Researcher: What is the target, and where does the binder sit?

Modeller: It is bacterial holo-[acyl-carrier-protein] synthase, which attaches the phosphopantetheine arm to acyl carrier protein. Our nanobody covers a mostly helical patch and a neighbouring loop. All structures and binding effects here are computed, not measured.

Researcher: The target sequence is MLDIEIKGTGIDIIEVSRVNRLIDKYGDDFISKVFTENEWRYCSSKSNPSIHLSLRIAAKEAVAKALGWQKHSIPWKDIEYNVDDEVPKVILNGRLKALAVERGIHKIIVSGTHSKEYAVCNAIAVSK

The starting nanobody is QVQLQESGGGLVQAGDSLRLSCTTSGSISSFLKLGWFRQAPGEEREFGASIQSRRPPEYADSVKGRFTISRDNAKNTVYLQMNSLKAEDTAVYYCAAEGLEGGYNFGEPYYWGQGTQVTVSS

The predicted pose of the binder on its target:
């Protein structure tokens, strides 16, 4: 029998037009601060990169909330949202990984979706 | 909390040069953009110059060619070198930084310094 404990949850919604404005205004300064190389490579290959980039921001926000990160300064690149063909996965590094270990969190389950105007993602932090 | 502190203002004569400094309390590389604004008495605050790490600096037309913005990441400092100063450059000069924050308030907050007075006499 598997004992699974929910250690936290998070949800976030991001306006795609806001991400578009950030890209227009700051360019690579914004991109390189927020997204890993893998995330940028995946999103830039899509017909509308901003939608997929917005989903990564929503995912990073949701994951930080689920981990109990209390600061407004999220170490964005410590959270990588990775999509294999069917199931999104979260890869943690740095300070967010350290927080997950401290809280006994083994896995983070994410589910995200988008429309033309919004991206939303939830996250569930679980023990084994 | 982010803090910006300007220095280097003062009274100079037309044609002189002056160098303003703005020191940040955190790593300067954490900001999306840094810059200088100015406000003459009775006027609205206006853009002077801005700097990003991956784009050329931008300047208001009124200062282009005379002012140079630069940064020293190791010292967490942004500079404004002001040459060929004119009486019309008299203003309070404000350092500004544009950040990026997450959480419920995902956005690009603006941070302002207290300002430093530059007075250019004829």
């Amino acid at each position: 029998m598997l004992d699974i404990e929910i250690k936290g949850t998070g949800i976030d919604i991001i306006e795609v037009s806001r991400v578009n404005r950030l890209i227009d205004k700051y360019g690579d300064d914004f991109i390189s601060k927020v997204f890993t190389e893998n995330e940028w490579r995946y999103c830039s290959s899509k017909s509308n990169p901003s939608i997929h980039l917005s989903l990564r921001i929503a995912a990073k926000e949701a994951v930080a909330k689920a981990l109990g990160w209390q600061k407004h300064s999220i170490p964005w690149k410590d959270i990588e949202y990775n999509v294999d063909d069917e199931v999104p996965k979260v890869i943690l590094n740095g300070r967010l990984k350290a927080l997950a270990v401290e809280r006994g969190i083994h896995k983070i389950i994410v589910s995200g979706t988008h429309s033309k105007e919004y991206a939303v993602c939830n996250a569930i932090a679980v023990s084994k | 909390q982010v803090q910006l502190q300007e220095s280097g203002g003062g009274l100079v004569q037309a044609g002189d040069s002056l160098r303003l400094s703005c020191t940040t309390s955190g790593s300067i590389s954490s900001f999306l953009k840094l810059g200088w604004f100015r406000q003459a008495p009775g006027e609205e605050r206006e853009f002077g110059a801005s700097i990003q790490s991956r784009r050329p600096p931008e300047y208001a037309d009124s200062v282009k060619g005379r002012f140079t913005i630069s940064r020293d990441n190791a010292k967490n400092t942004v500079y404004l070198q002001m040459n060929s100063l004119k009486a019309e450059d008299t203003a309070v000069y404000y350092c500004a930084a544009e950040g990026l924050e997450g959480g419920y308030n995902f956005g690009e907050p603006y941070y302002w310094g207290q300002g430093t007075q530059v007075t250019v006499s004829s």

Numbering is sequential along each chain. What about S30D in the binder's CDR1, where serine's backbone hydrogen-bonds to target K33?

Modeller: It is predicted to stabilize the complex and joins the parent sequence, our running best. Aspartate only grazes K33, so direct contacts don't explain the gain, though its charge may suit the nearby lysine.

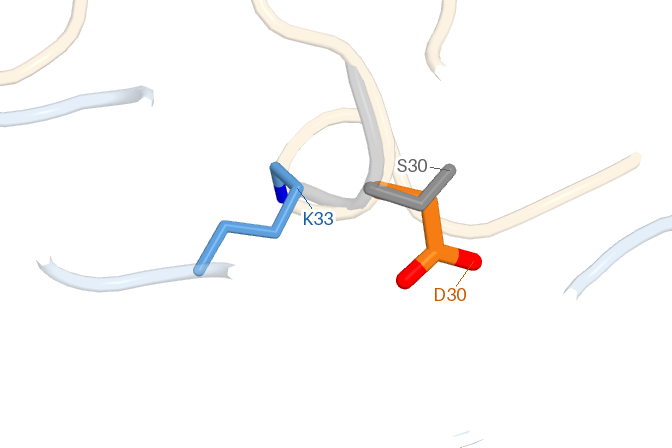
S30D beside target K33, with the old side chain gray, the new one orange and target residues blue. Here and below, any dashes link polar atoms that lie close in one sampled model; the discussion ignores those that don't recur across predictions.

Researcher: In CDR2, S53 hydrogen-bonds to target D29 through backbone and side chain. How does S53K fare?

Modeller: It ranks about level, so serine stays. Lysine keeps only the backbone bond, suggesting the hydroxyl is dispensable.

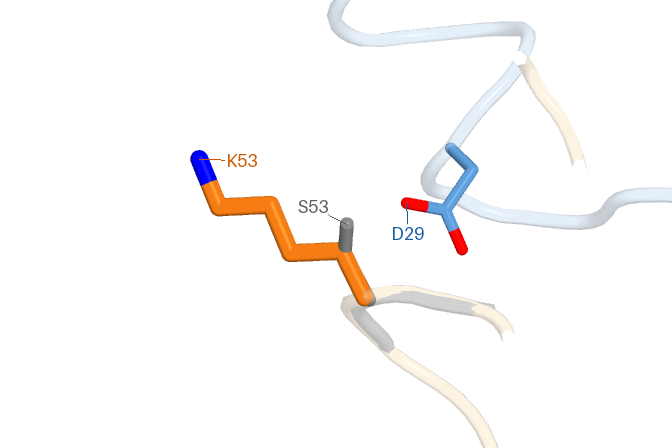
S53K with target D29.

Researcher: F106 in CDR3 lies against target I14, R18, L22, I57, E61 and W76, with a backbone bond to R18. And F106Y?

Modeller: That variant ranks lower. Tyrosine retains only the packing on R18, L22 and W76, and binder G102 loses its backbone bond to target H72. The hydroxyl probably fits poorly in this largely hydrophobic pocket.

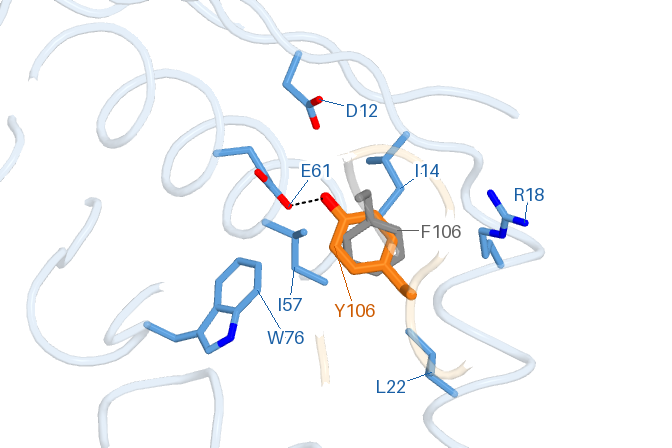
F106Y, with the old binder overlaid on the new pose, among target residues including I14, R18, L22, I57 and W76.

Researcher: What about F31I in CDR1, where phenylalanine just brushes target K33?

Modeller: This change is predicted to stabilize the complex and is carried forward. The backbone of I31 bonds to K33, while binder D30 gains a hydrogen bond to target S73 and L100 reaches target L22. Isoleucine may help indirectly, by reseating the loop.

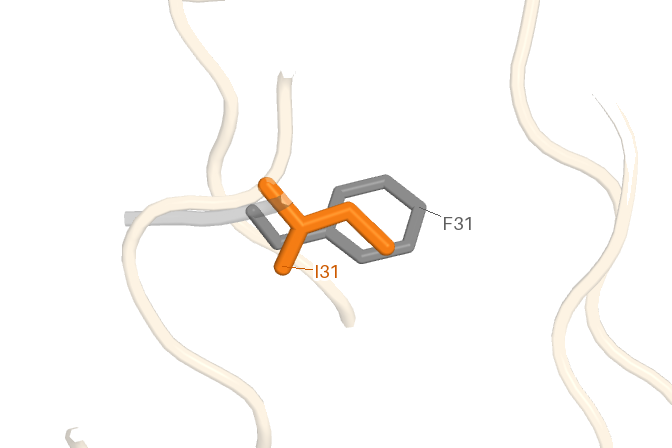
F31I, with no target residue close enough to draw.

Researcher: The backbone of G103 in CDR3 bonds to target E61. What does G103Q do?

Modeller: It is predicted to destabilize the complex. Glutamine bonds to the target backbone at Q70 and H72 and rests against K71 and H72, but the E61 bond disappears. A side chain here seems to displace the loop.

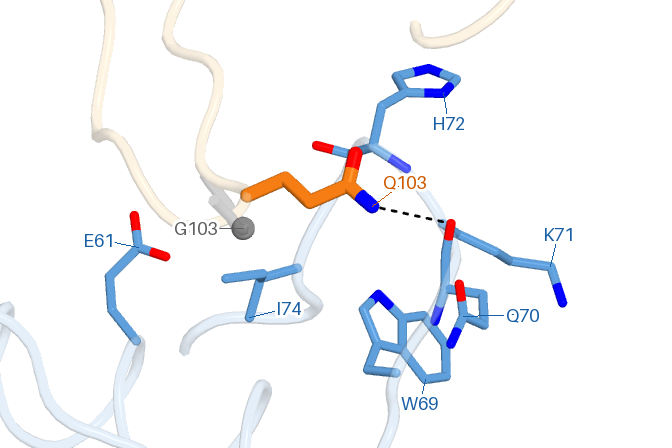
G103Q near target E61, Q70, K71 and H72.

Researcher: E98 in CDR3 forms a salt bridge with target K25, and both packs against and hydrogen-bonds to Y26. How about E98D?

Modeller: It ranks far lower, although aspartate keeps all those interactions. Elsewhere, binder R55 loses its packing on target Y26, and L100 on W76. Reaching the same partners with a shorter side chain may pull the binder out of position.

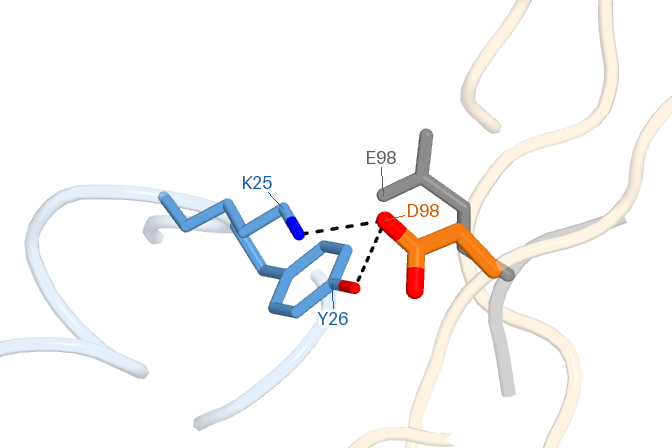
E98D with target K25 and Y26.

Researcher: Binder D30 now touches and hydrogen-bonds to target S73. What happens with D30T?

Modeller: The variant ranks lower. Threonine only skims K33 and S73, and binder L100 leaves target W76. Aspartate's advantage over both serine and threonine suggests its carboxylate matters.

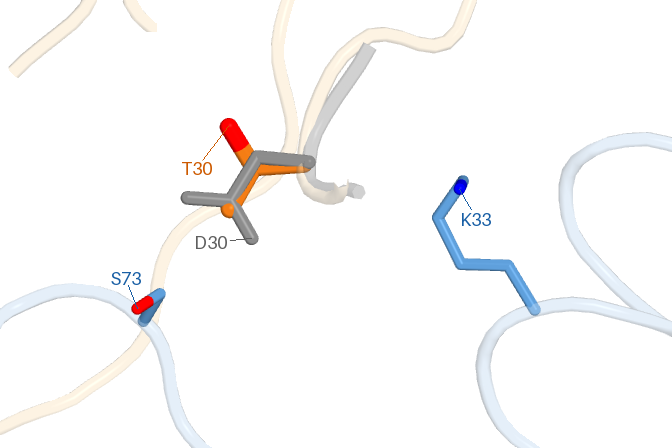
D30T near target K33 and S73.

Researcher: G102 in CDR3 pairs backbone to backbone with target H72. And G102P?

Modeller: Proline is predicted to destabilize the complex. It contacts H72, I74 and W76, but the backbone bond is gone, and binder F106 loses its packing on target R18 and E61. Its rigid ring, with no amide hydrogen, probably disrupts the pairing.

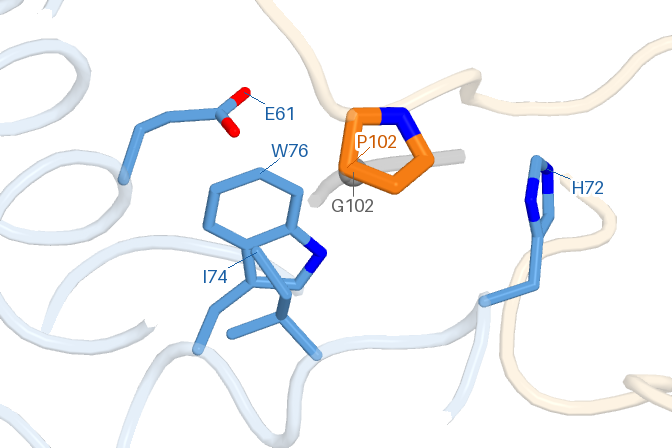
G102P near target H72, I74 and W76.

Researcher: E108 in CDR3 has a salt bridge to target R18 and leans on L22. How does E108A compare?

Modeller: It ranks higher and enters the parent sequence. Alanine gives up both contacts and settles against target Y26. An exposed salt bridge may be worth little, and a small nonpolar group may fit better here.

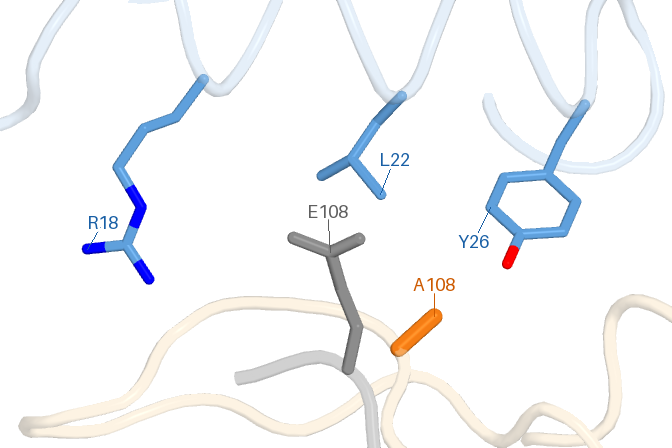
E108A with target R18, L22 and Y26.

Researcher: Q52 in CDR2 hydrogen-bonds to target D29 and the backbone of Y26. What of Q52S?

Modeller: The change is predicted to destabilize the complex. Serine holds D29 but loses Y26, presumably because it is too short to span both.

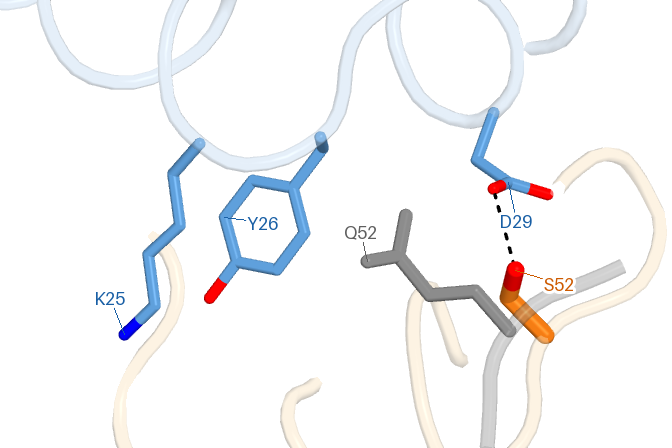
Q52S with target Y26 and D29.

Researcher: L100 in CDR3 nestles against target F30 and W76. What about L100V?

Modeller: Valine ranks far lower. It still touches both and adds V34, so the contacts don't explain the drop. Its shorter, beta-branched shape may fill the space less well.

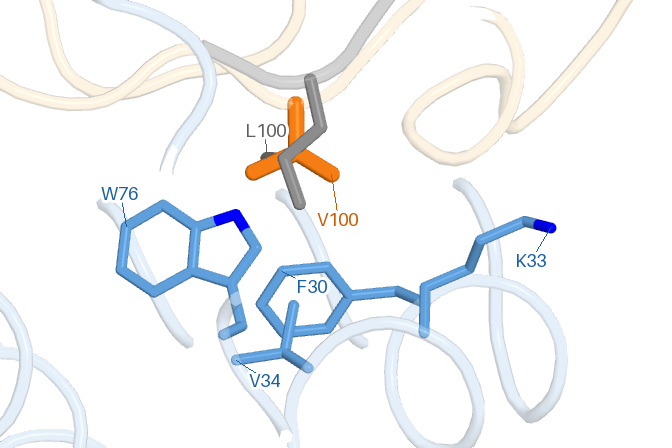
L100V among target F30, V34 and W76.

Researcher: R54 in CDR2 rests on target D28 and D29, with a backbone bond to D29. And R54L?

Modeller: The ranking hardly moves, and arginine stays. Leucine makes the same contacts, so positive charge seems unnecessary even beside two aspartates.

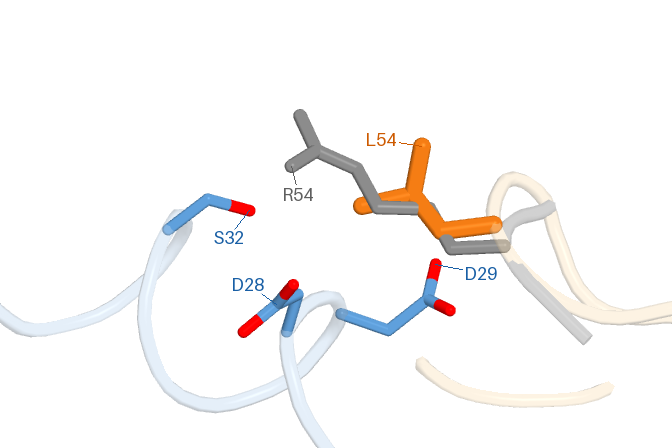
R54L beside target D28 and D29.

Researcher: P56 in CDR2 has no lasting contact with the target. What does P56R do?

Modeller: It is predicted to be about neutral and is not kept. Arginine finds no steady partner either.

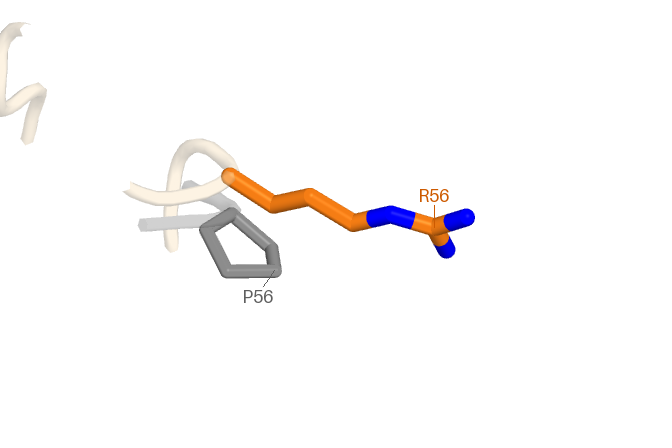
P56R, with no target residue near enough to show.

Researcher: G107 in CDR3 lightly touches target L22. How does G107L fare?

Modeller: It is predicted to destabilize the complex sharply. Leucine meets target R18, while binder L100 comes off W76. The loop may need glycine's small size or flexibility.

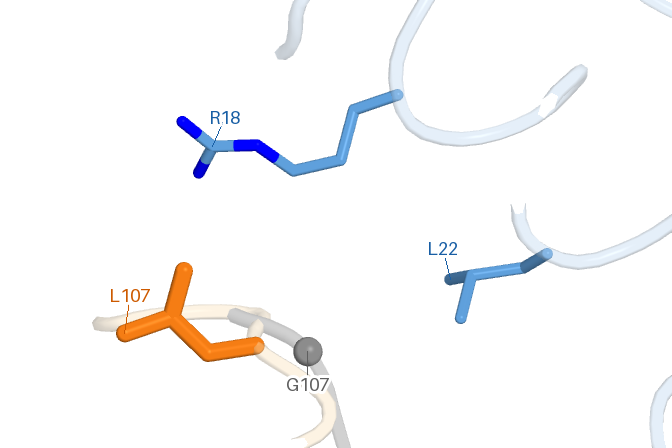
G107L near target R18 and L22.

Researcher: E101 in CDR3 lies against target H72. What about E101V?

Modeller: The two rank about equally, so glutamate remains. Valine merely brushes H72 and W76, suggesting glutamate's contact contributes little.

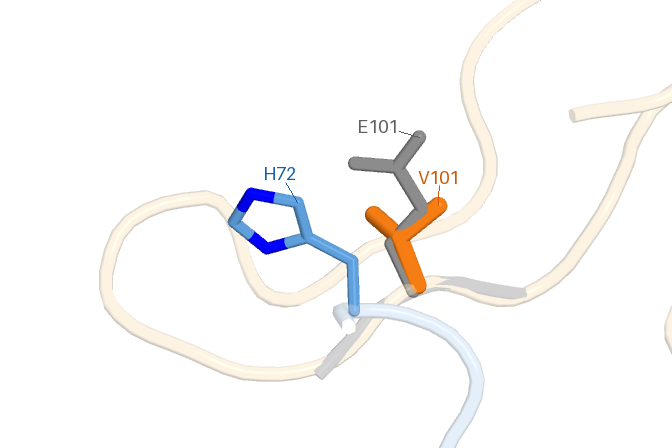
E101V beside target H72.

Researcher: And G102D, at the glycine whose backbone bonds to target H72?

Modeller: It ranks lower. Aspartate bonds to the target backbone at S73 and I74 and touches I74 and W76, but loses H72. As with proline, new contacts apparently cannot replace that backbone pairing.

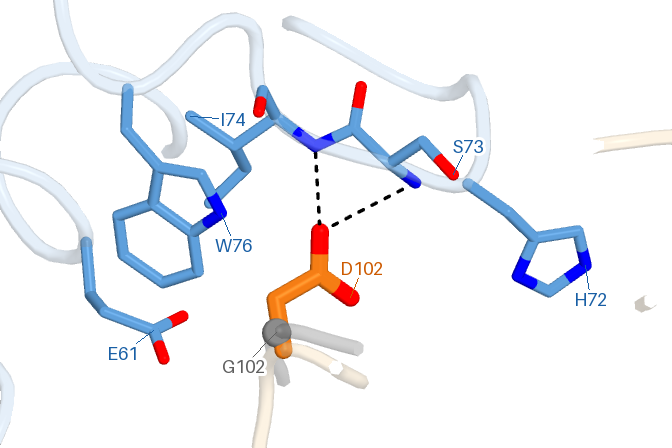
G102D near target H72, S73, I74 and W76.

Researcher: R55 in CDR2 bonds to the target backbone at D24 and K25 and packs against Y26. What happens with R55T?

Modeller: Threonine is predicted to destabilize the complex. It makes no steady contact, probably lacking the reach to bond to those helix-end carbonyls.

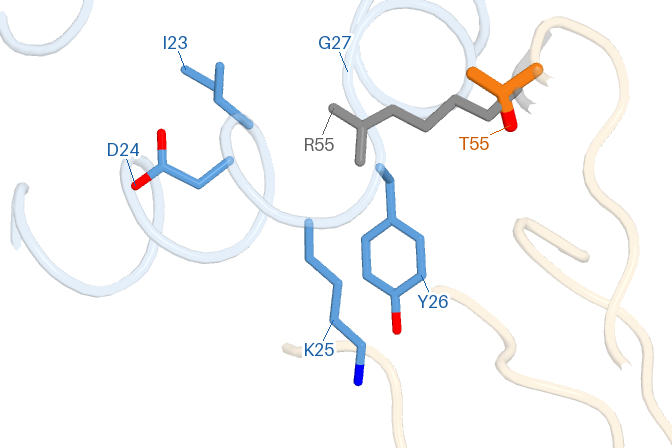
R55T with target D24, K25 and Y26.

Researcher: How about E101W, replacing the glutamate that rests on target H72?

Modeller: That variant ranks far lower. Tryptophan only grazes H72 and S73. Despite new bonds elsewhere, binder G102 and G103 lose their backbone bonds to target H72 and E61, and F106 leaves I57. Since valine is tolerated, bulk is the likely problem.

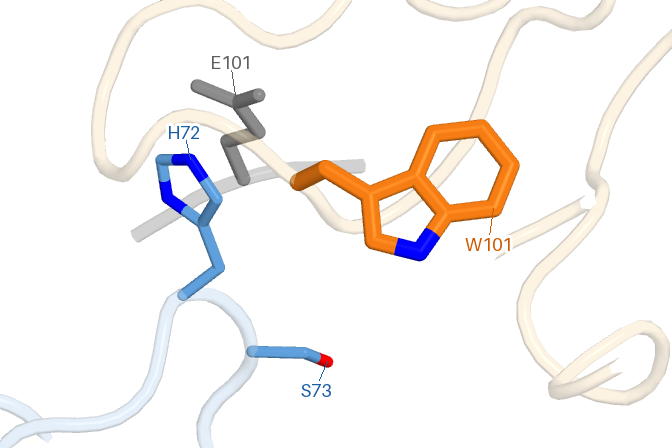
E101W near target H72 and S73.

Researcher: Which design is best overall?

Modeller: The one combining S30D, F31I and E108A. It ranks far higher than the start, with moderate confidence in its predicted interface. Its sequence is QVQLQESGGGLVQAGDSLRLSCTTSGSISDILKLGWFRQAPGEEREFGASIQSRRPPEYADSVKGRFTISRDNAKNTVYLQMNSLKAEDTAVYYCAAEGLEGGYNFGAPYYWGQGTQVTVSS

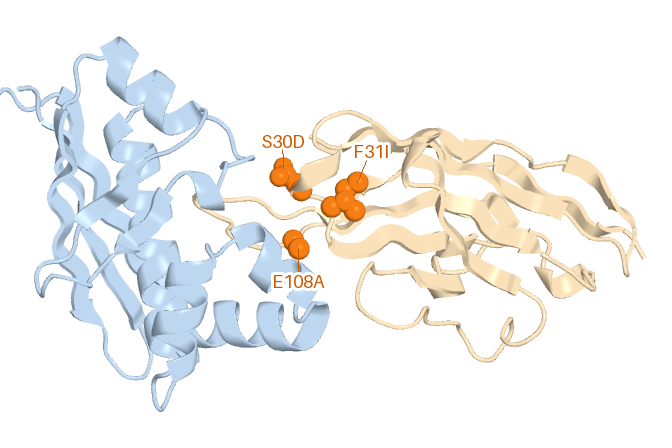
The final complex, with the target pale blue, the binder pale orange and the changed side chains as orange spheres.

Researcher: So what does this target want from a binder?

Modeller: The predictions favor leucine at binder position 100 and phenylalanine at 106, against the hydrophobic patch around target L22, F30, I57 and W76. They favor long polar side chains along the helix: E98 for target K25 and Y26, Q52 for Y26 and D29, and R55 for the backbone of D24 and K25. Aspartate suits binder position 30, near target S73, with isoleucine at 31 and a small alanine at 108.

They also favor keeping binder glycines 102, 103 and 107, the first two for backbone bonds to target H72 and E61. Binder positions 53, 54 and 56 look tolerant. The changes to avoid are shortening 52, 55, 98 or 100, adding a hydroxyl at 106, and putting a bulky ring at 101.